# A minibinder against an outer membrane beta-barrel domain

The target was an outer membrane protein beta-barrel domain-containing protein.

Target sequence: MKKLLLTVAVLAGLTSFSAKISGPKHGLEAGAGVDIVNPTLHVTYYPEWKADINKNFDITFGPKISAIGEVLVGAGGAPKGGAFLVTAGIGADFNVALPNTTNKFYVGLETGGGLGYIKATKTEKTENSETTTTVHGVTYIPIGKIALGGKFSNGFKVAGYTGYGKGIVGLEVGYTF

Starting binder: IEELLEEGIDRLEDRLEELLEELAETDDEEEAEDIKAEIFVVAAFLIILEIFKENYKIYVSRIN

This is the structural model for those sequences.
Amino acid sequence: MKKLLLTVAVLAGLTSFSAKISGPKHGLEAGAGVDIVNPTLHVTYYPEWKADINKNFDITFGPKISAIGEVLVGAGGAPKGGAFLVTAGIGADFNVALPNTTNKFYVGLETGGGLGYIKATKTEKTENSETTTTVHGVTYIPIGKIALGGKFSNGFKVAGYTGYGKGIVGLEVGYTF
Amino acid sequence: IEELLEEGIDRLEDRLEELLEELAETDDEEEAEDIKAEIFVVAAFLIILEIFKENYKIYVSRIN
């Protein structure tokens, strides 16, 4: 915590880079993944500011607000049903210009959290009986995402990602306007 | 995964300290701007990685 405050203070003290920040642009992002064996879908709105570091490198960053759906398939005695999450977080993409093109390679980081609602059933069997229990509730869900992908000059992006919350692995596309 | 995050954070913290020392020692305005640019990048990376790591700890605690 103390080092994070120092890092934020150093960043705030770098006034020369505020003059290179442009934006925001509006971003929409949608993806599909799996949380172990459970399919996930997510959609995200993100306003995006850009800091131009040099001719080959920029950072795009901002808040992200997401809606996430997950299908609980009931594998291995786990609950079967669905979950829906609304999350808020922050993200940053580290964008590197590709040679002889207007396209960029990027590494994206996202973290945050939100509230998830689960409604599912769990069936337990014994030798002579079978019991079904409904599991439901609202809980805090953390998210994290590391994405690797490409950005195109027309405003589209595509990436594969790993993390938690939006899925352990997945694919996503985005568009900024 | 947690061990990789901690190692990455430690390396970035070390790099940030080096950059702050270099900035304090430089007299050249052009070189100082290059150093400030790298400080911004490293600082942004550190902020998000620290929060990502803490959220990962919460995630792991819930699946155990």

All structures here were predicted, and every change in binding was computed from them rather than measured.

## Round 1: V41I and F45L

In the binder's second helix, Val41 touched target Ile53, Phe57, Ile59 and Phe94, while Phe45 met target Phe94 and Leu109. Substituting both left predicted binding about the same, so the starting design remained the current lead. Ile41 lost target Phe94 and Leu45 lost Leu109, suggesting that this hydrophobic patch tolerated some repacking.

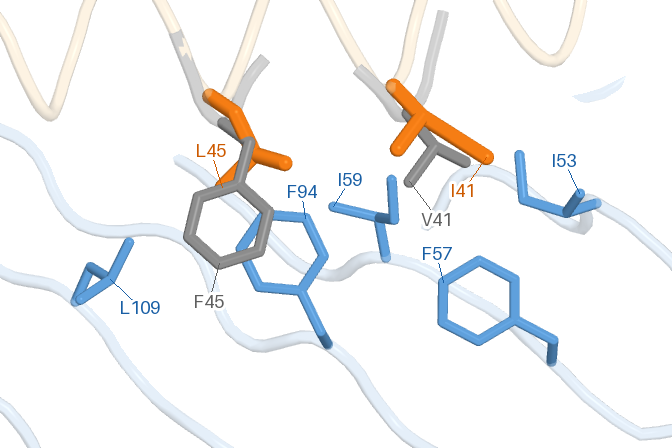
V41I and F45L, with old side chains gray, new ones orange, and target Ile53, Phe57, Ile59, Phe94 and Leu109 blue. Dashes in these pictures mark polar contacts in a single prediction; the discussion ignores those that don't recur across predictions.

## Round 2: F45Y and R62V

Binder Phe45 lay against target Phe94 and Leu109, and binder Arg62 hydrogen-bonded to target Thr139 and the Tyr140 backbone. The pair brought a large predicted loss. No reliable complex emerged; burying a hydroxyl or removing arginine's hydrogen bonds could each have contributed.

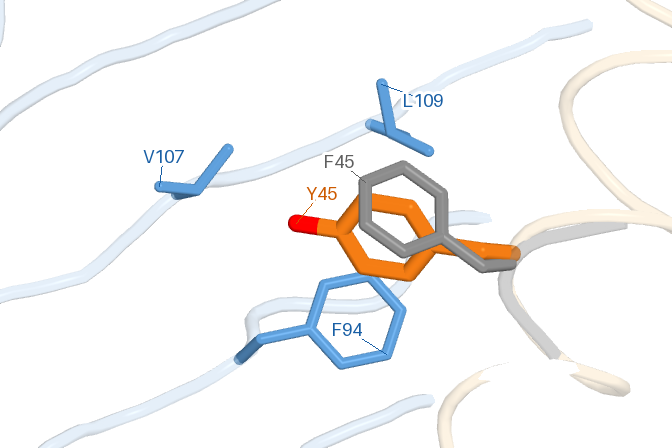
F45Y beside target Phe94, Val107 and Leu109.

## Round 3: V41W and I47N

Binder Val41 occupied the patch around target Phe57, while binder Ile47 rested on Leu4, Thr7 and Val8 of the target's helix. Predicted binding was essentially unchanged. In a shifted pose, Trp41 kept target Phe57 and Phe94, and Asn47 only grazed target Leu6 and Val10. The movement may have accommodated both substitutions.

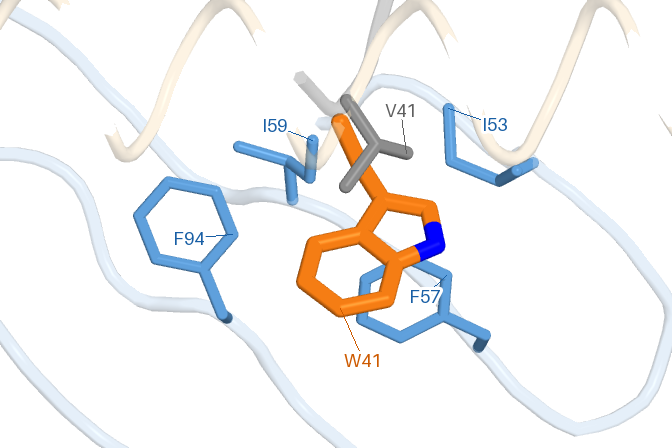
V41W among target Ile53, Phe57, Ile59 and Phe94.

## Round 4: Y59F and R62Y

Near the binder's C-terminus, Tyr59 touched target Tyr164, and Arg62 bonded to target Thr139 and Tyr140. This variant was predicted to bind more weakly. Both new rings reached target Pro142, but arginine's hydrogen bonds vanished and the binder moved. Added packing apparently failed to compensate.

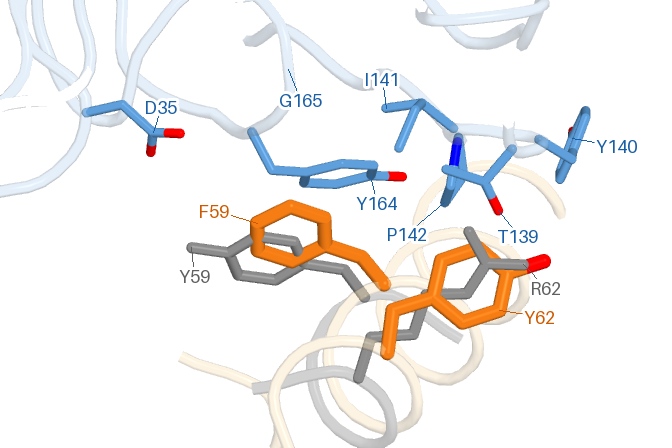
Y59F and R62Y near target Thr139, Tyr140, Pro142 and Tyr164.

## Round 5: V41T

Binder Val41, in contact with target Ile53, Phe57, Ile59 and Phe94, became the similarly shaped but more polar threonine. The design was predicted to bind more tightly and became the current lead. Thr41 kept all those partners except Ile53, and binder Ile48 reached target Ile90. That contact had also appeared in round 1 without benefit, so the contacts left this result unexplained.

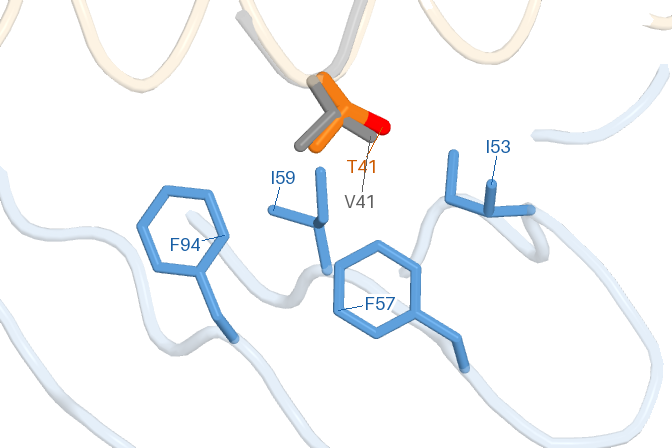
V41T with target Ile53, Phe57, Ile59 and Phe94.

## Round 6: I1H and A44M

Neither Ile1, at the binder's tip, nor Ala44, in its second helix, had a steady partner on the target. Replacing them gave a predicted gain, and both substitutions joined V41T in the current lead. His1 made no lasting contact, whereas Met44 reached target Phe61. The longer side chain plausibly filled hydrophobic space, although neither substitution was tested alone.

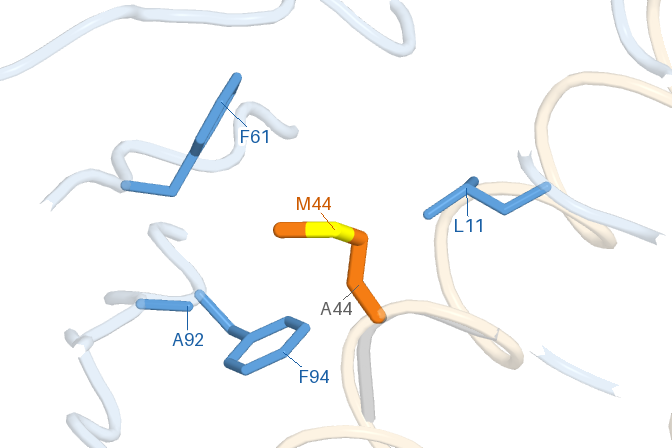
A44M near target Leu11, Phe61, Ala92 and Phe94.

## Round 7: L16F

Leu16, in the binder's first helix, only brushed target Thr7 and Val10. Phenylalanine made little difference to predicted binding and was not adopted. Its ring settled against both residues, but binder Ala43 and Leu46 lost contact with the same target helix, perhaps cancelling any benefit.

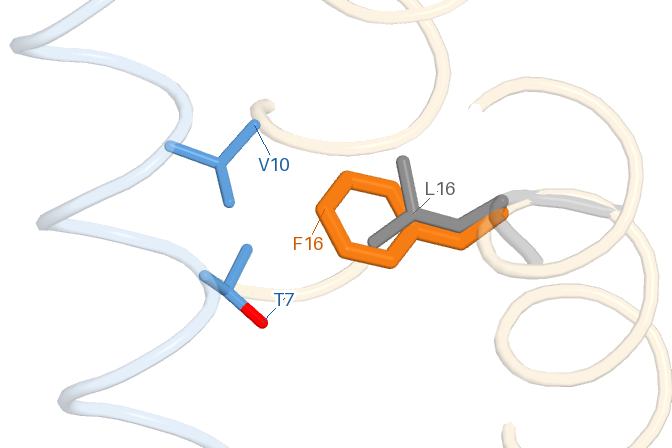
L16F beside target Thr7 and Val10.

## Round 8: E31D

Glu31, early in the binder's second helix, had no consistent target contact. With aspartate, predicted binding held steady and the current lead stood. Asp31 also lacked a partner, so shortening the side chain while keeping its charge probably mattered little.

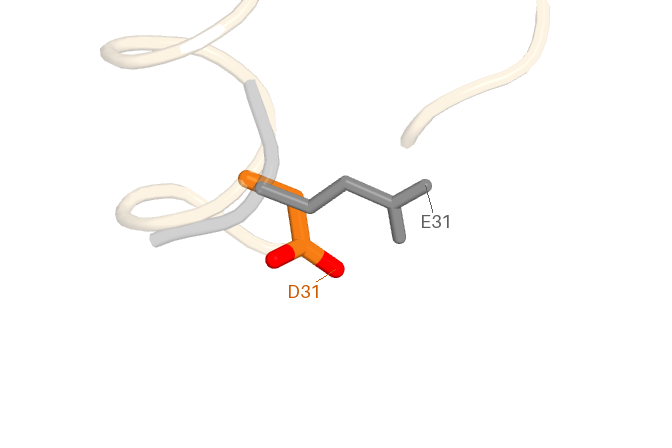
E31D, with no target residue close enough to draw.

## Round 9: I39F and R62K

Binder Ile39 touched target Leu14, while binder Arg62 lay against target Tyr140 and bonded to its backbone. A predicted loss followed. Lys62 preserved those interactions and bonded to target Thr139, but Phe39 met target Ala9 in an altered pose. The bulkier ring may have displaced the binder, though lysine's role was not isolated.

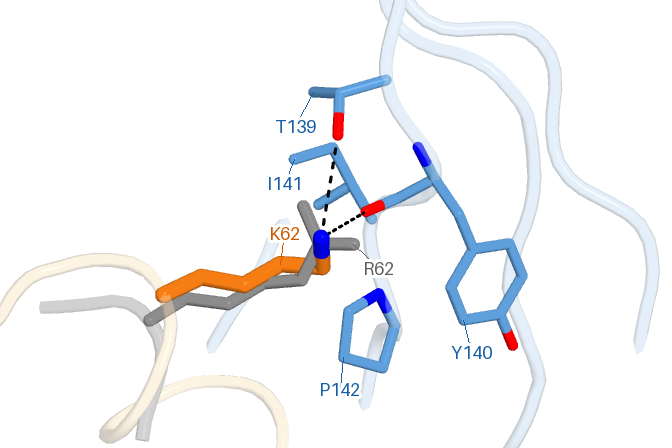
R62K alongside target Thr139, Tyr140, Ile141 and Pro142.

## Round 10: I51D

Binder Ile51 contacted target Leu4 and Thr111. The aspartate variant was predicted to bind far more weakly. As the pose shifted, Asp51 formed a salt bridge with target Lys3 and hydrogen bonds with Thr111 and Tyr164. These probably could not repay the lost hydrophobic packing and the cost of stripping water from a carboxylate.

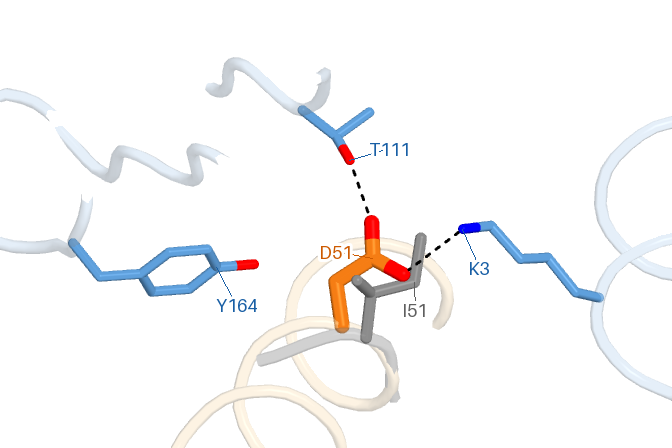
I51D near target Lys3, Thr111 and Tyr164, with the old binder laid onto the new pose.

## Round 11: F52W and E54D

Binder Phe52 nestled against target Thr111, Gly144, Lys145, Ile146 and Tyr164; binder Glu54 had no steady partner. Together the substitutions produced a predicted loss. Trp52 added hydrogen bonds to the target backbone at Glu110 and Lys145, and Asp54 stayed unengaged, but contacts with target Thr7 and Val8 were lost elsewhere. The larger indole may have disturbed the helix's seating.

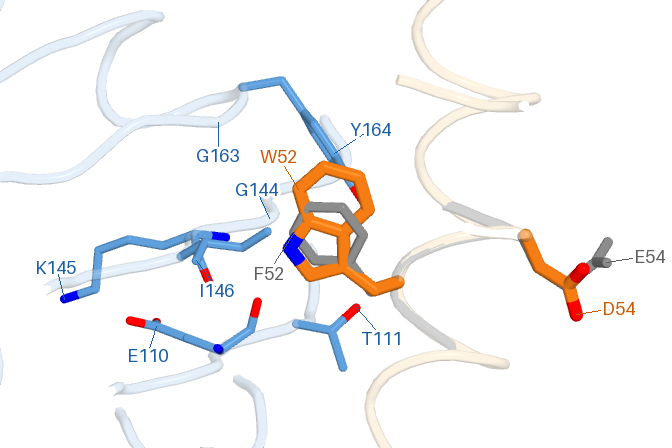
F52W and E54D with target Glu110, Thr111, Lys145, Ile146 and Tyr164.

## Round 12: L16F and F45M

Binder Leu16 skimmed target Thr7 and Val10, and binder Phe45 spanned target Phe94 and Leu109. This combination was predicted to bind more tightly, and both substitutions entered the current lead. Phe16 engaged Thr7 and Val10, Met45 kept only Phe94, and binder Ile48 reached target Glu110. Since L16F alone had been neutral, methionine seemed responsible, by itself or together with Phe16; its flexibility may have eased neighbouring packing.

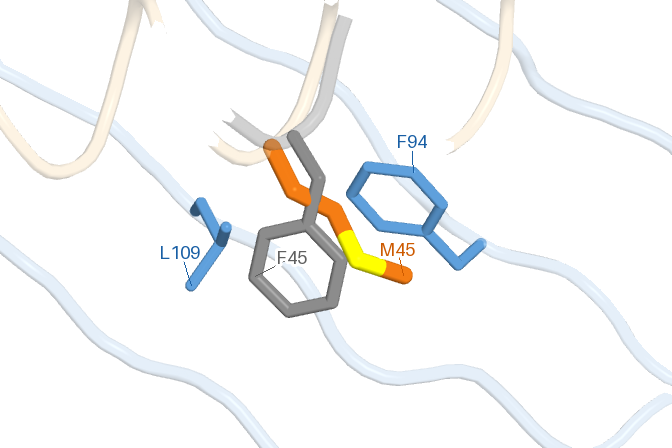
F45M beside target Phe94 and Leu109.

## Round 13: L49R and Y56W

Binder Leu49 touched target Leu109, while binder Tyr56 met target Tyr164 through packing and a backbone hydrogen bond. The predicted loss was large, and the variant could not be placed with confidence. A charge facing leucine or an oversized ring could have been the cause.

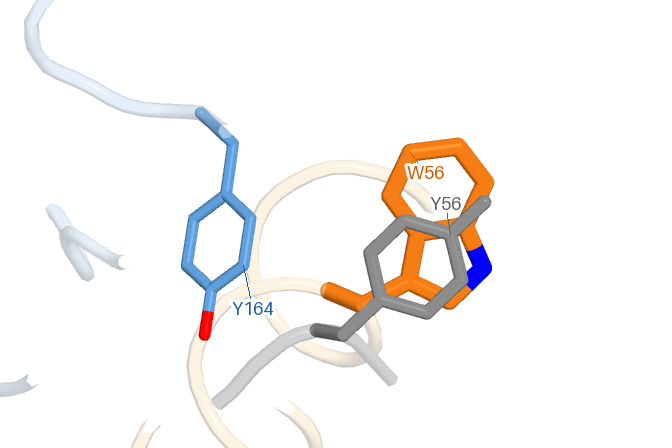
Y56W near target Tyr164, with the variant laid onto the earlier design's pose.

## Round 14: N55A and I58E

Binder Asn55 hydrogen-bonded to target Thr111, Tyr140 and the Gly112 backbone, and binder Ile58 leaned on target Tyr140 and Pro142. With both replaced, the design was predicted to bind much more weakly. Ala55 touched only target Tyr164, and Glu58 only Tyr140. Removing the hydrogen bonds and putting charge against nonpolar rings were both plausible penalties.

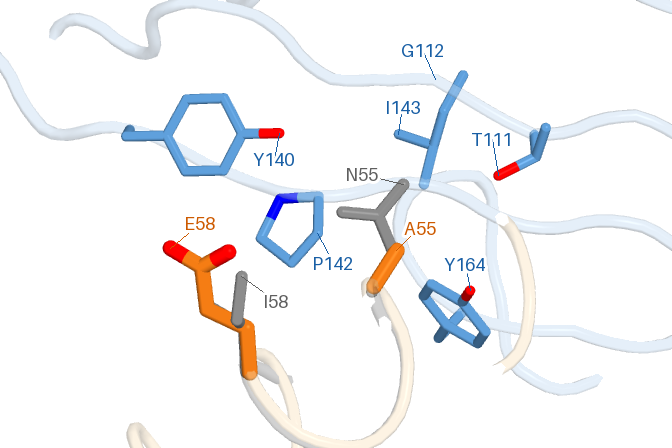
N55A and I58E with target Thr111, Gly112, Tyr140, Pro142 and Tyr164.

## Round 15: E50D

Binder Glu50 made only glancing contact with target Leu4. Shortening it led to a predicted loss. Asp50 gained a salt bridge to target Lys3, but binder Phe16 traded target Thr7 and Val10 for Leu5, Leu6 and Ala9. The ion pair may have come at the expense of better helix packing.

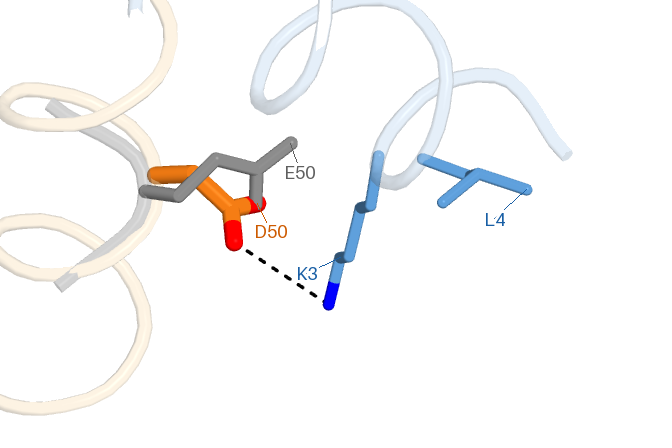
E50D beside target Lys3 and Leu4.

## Round 16: M44Y and M45E

Both binder methionines touched target Phe94, and Met44 also reached target Phe61. Their replacement caused a large predicted loss and left no trustworthy pose. A rigid phenol and a carboxylate probably suited this hydrophobic surface poorly, but their effects could not be separated.

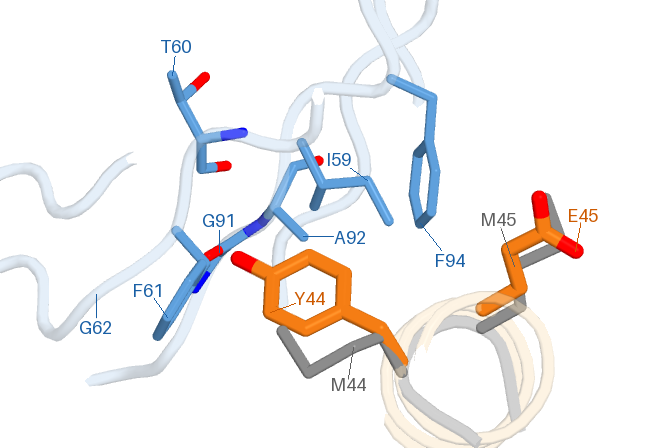
M44Y and M45E near target Ile59, Phe61, Ala92 and Phe94, with the variant laid onto the earlier design's pose.

## The design with I1H, L16F, V41T, A44M and F45M

The round 12 design was the best overall. It had a confidently modelled interface and was predicted to bind far more tightly than the starting binder.

Final binder: HEELLEEGIDRLEDRFEELLEELAETDDEEEAEDIKAEIFTVAMMLIILEIFKENYKIYVSRIN

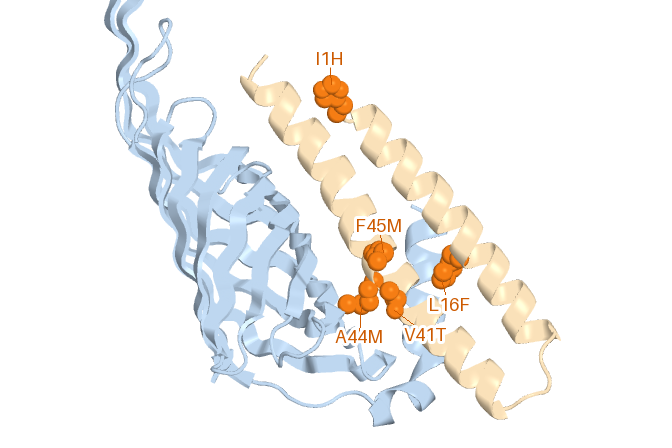
The final complex, with the target pale blue, the binder pale orange and the substituted side chains as orange spheres.

## What the predictions favored

The binder's second helix carried most of the interface. Its Phe40 and Ile48, never varied, covered hydrophobic target strands, while binder Phe16, Ile39 and Ile47 lined the target's helix. Facing target Phe57, Phe61 and Phe94, the predictions favored a small threonine at binder position 41 and flexible methionines at 44 and 45.

Further along the binder, they favored keeping hydrophobic Leu49, Ile51 and Ile58, aromatic Phe52, Tyr56 and Tyr59 around target Tyr164, and hydrogen-bonding Asn55 and Arg62. Except at position 51, that evidence came from paired substitutions.

The predictions disfavored aspartate at binder positions 50 and 51, as well as pairs that introduced charge at 45, 49 or 58, or bulkier aromatics at 39, 52 or 56. New salt bridges and hydrogen bonds brought no predicted gain when the surrounding packing was disturbed.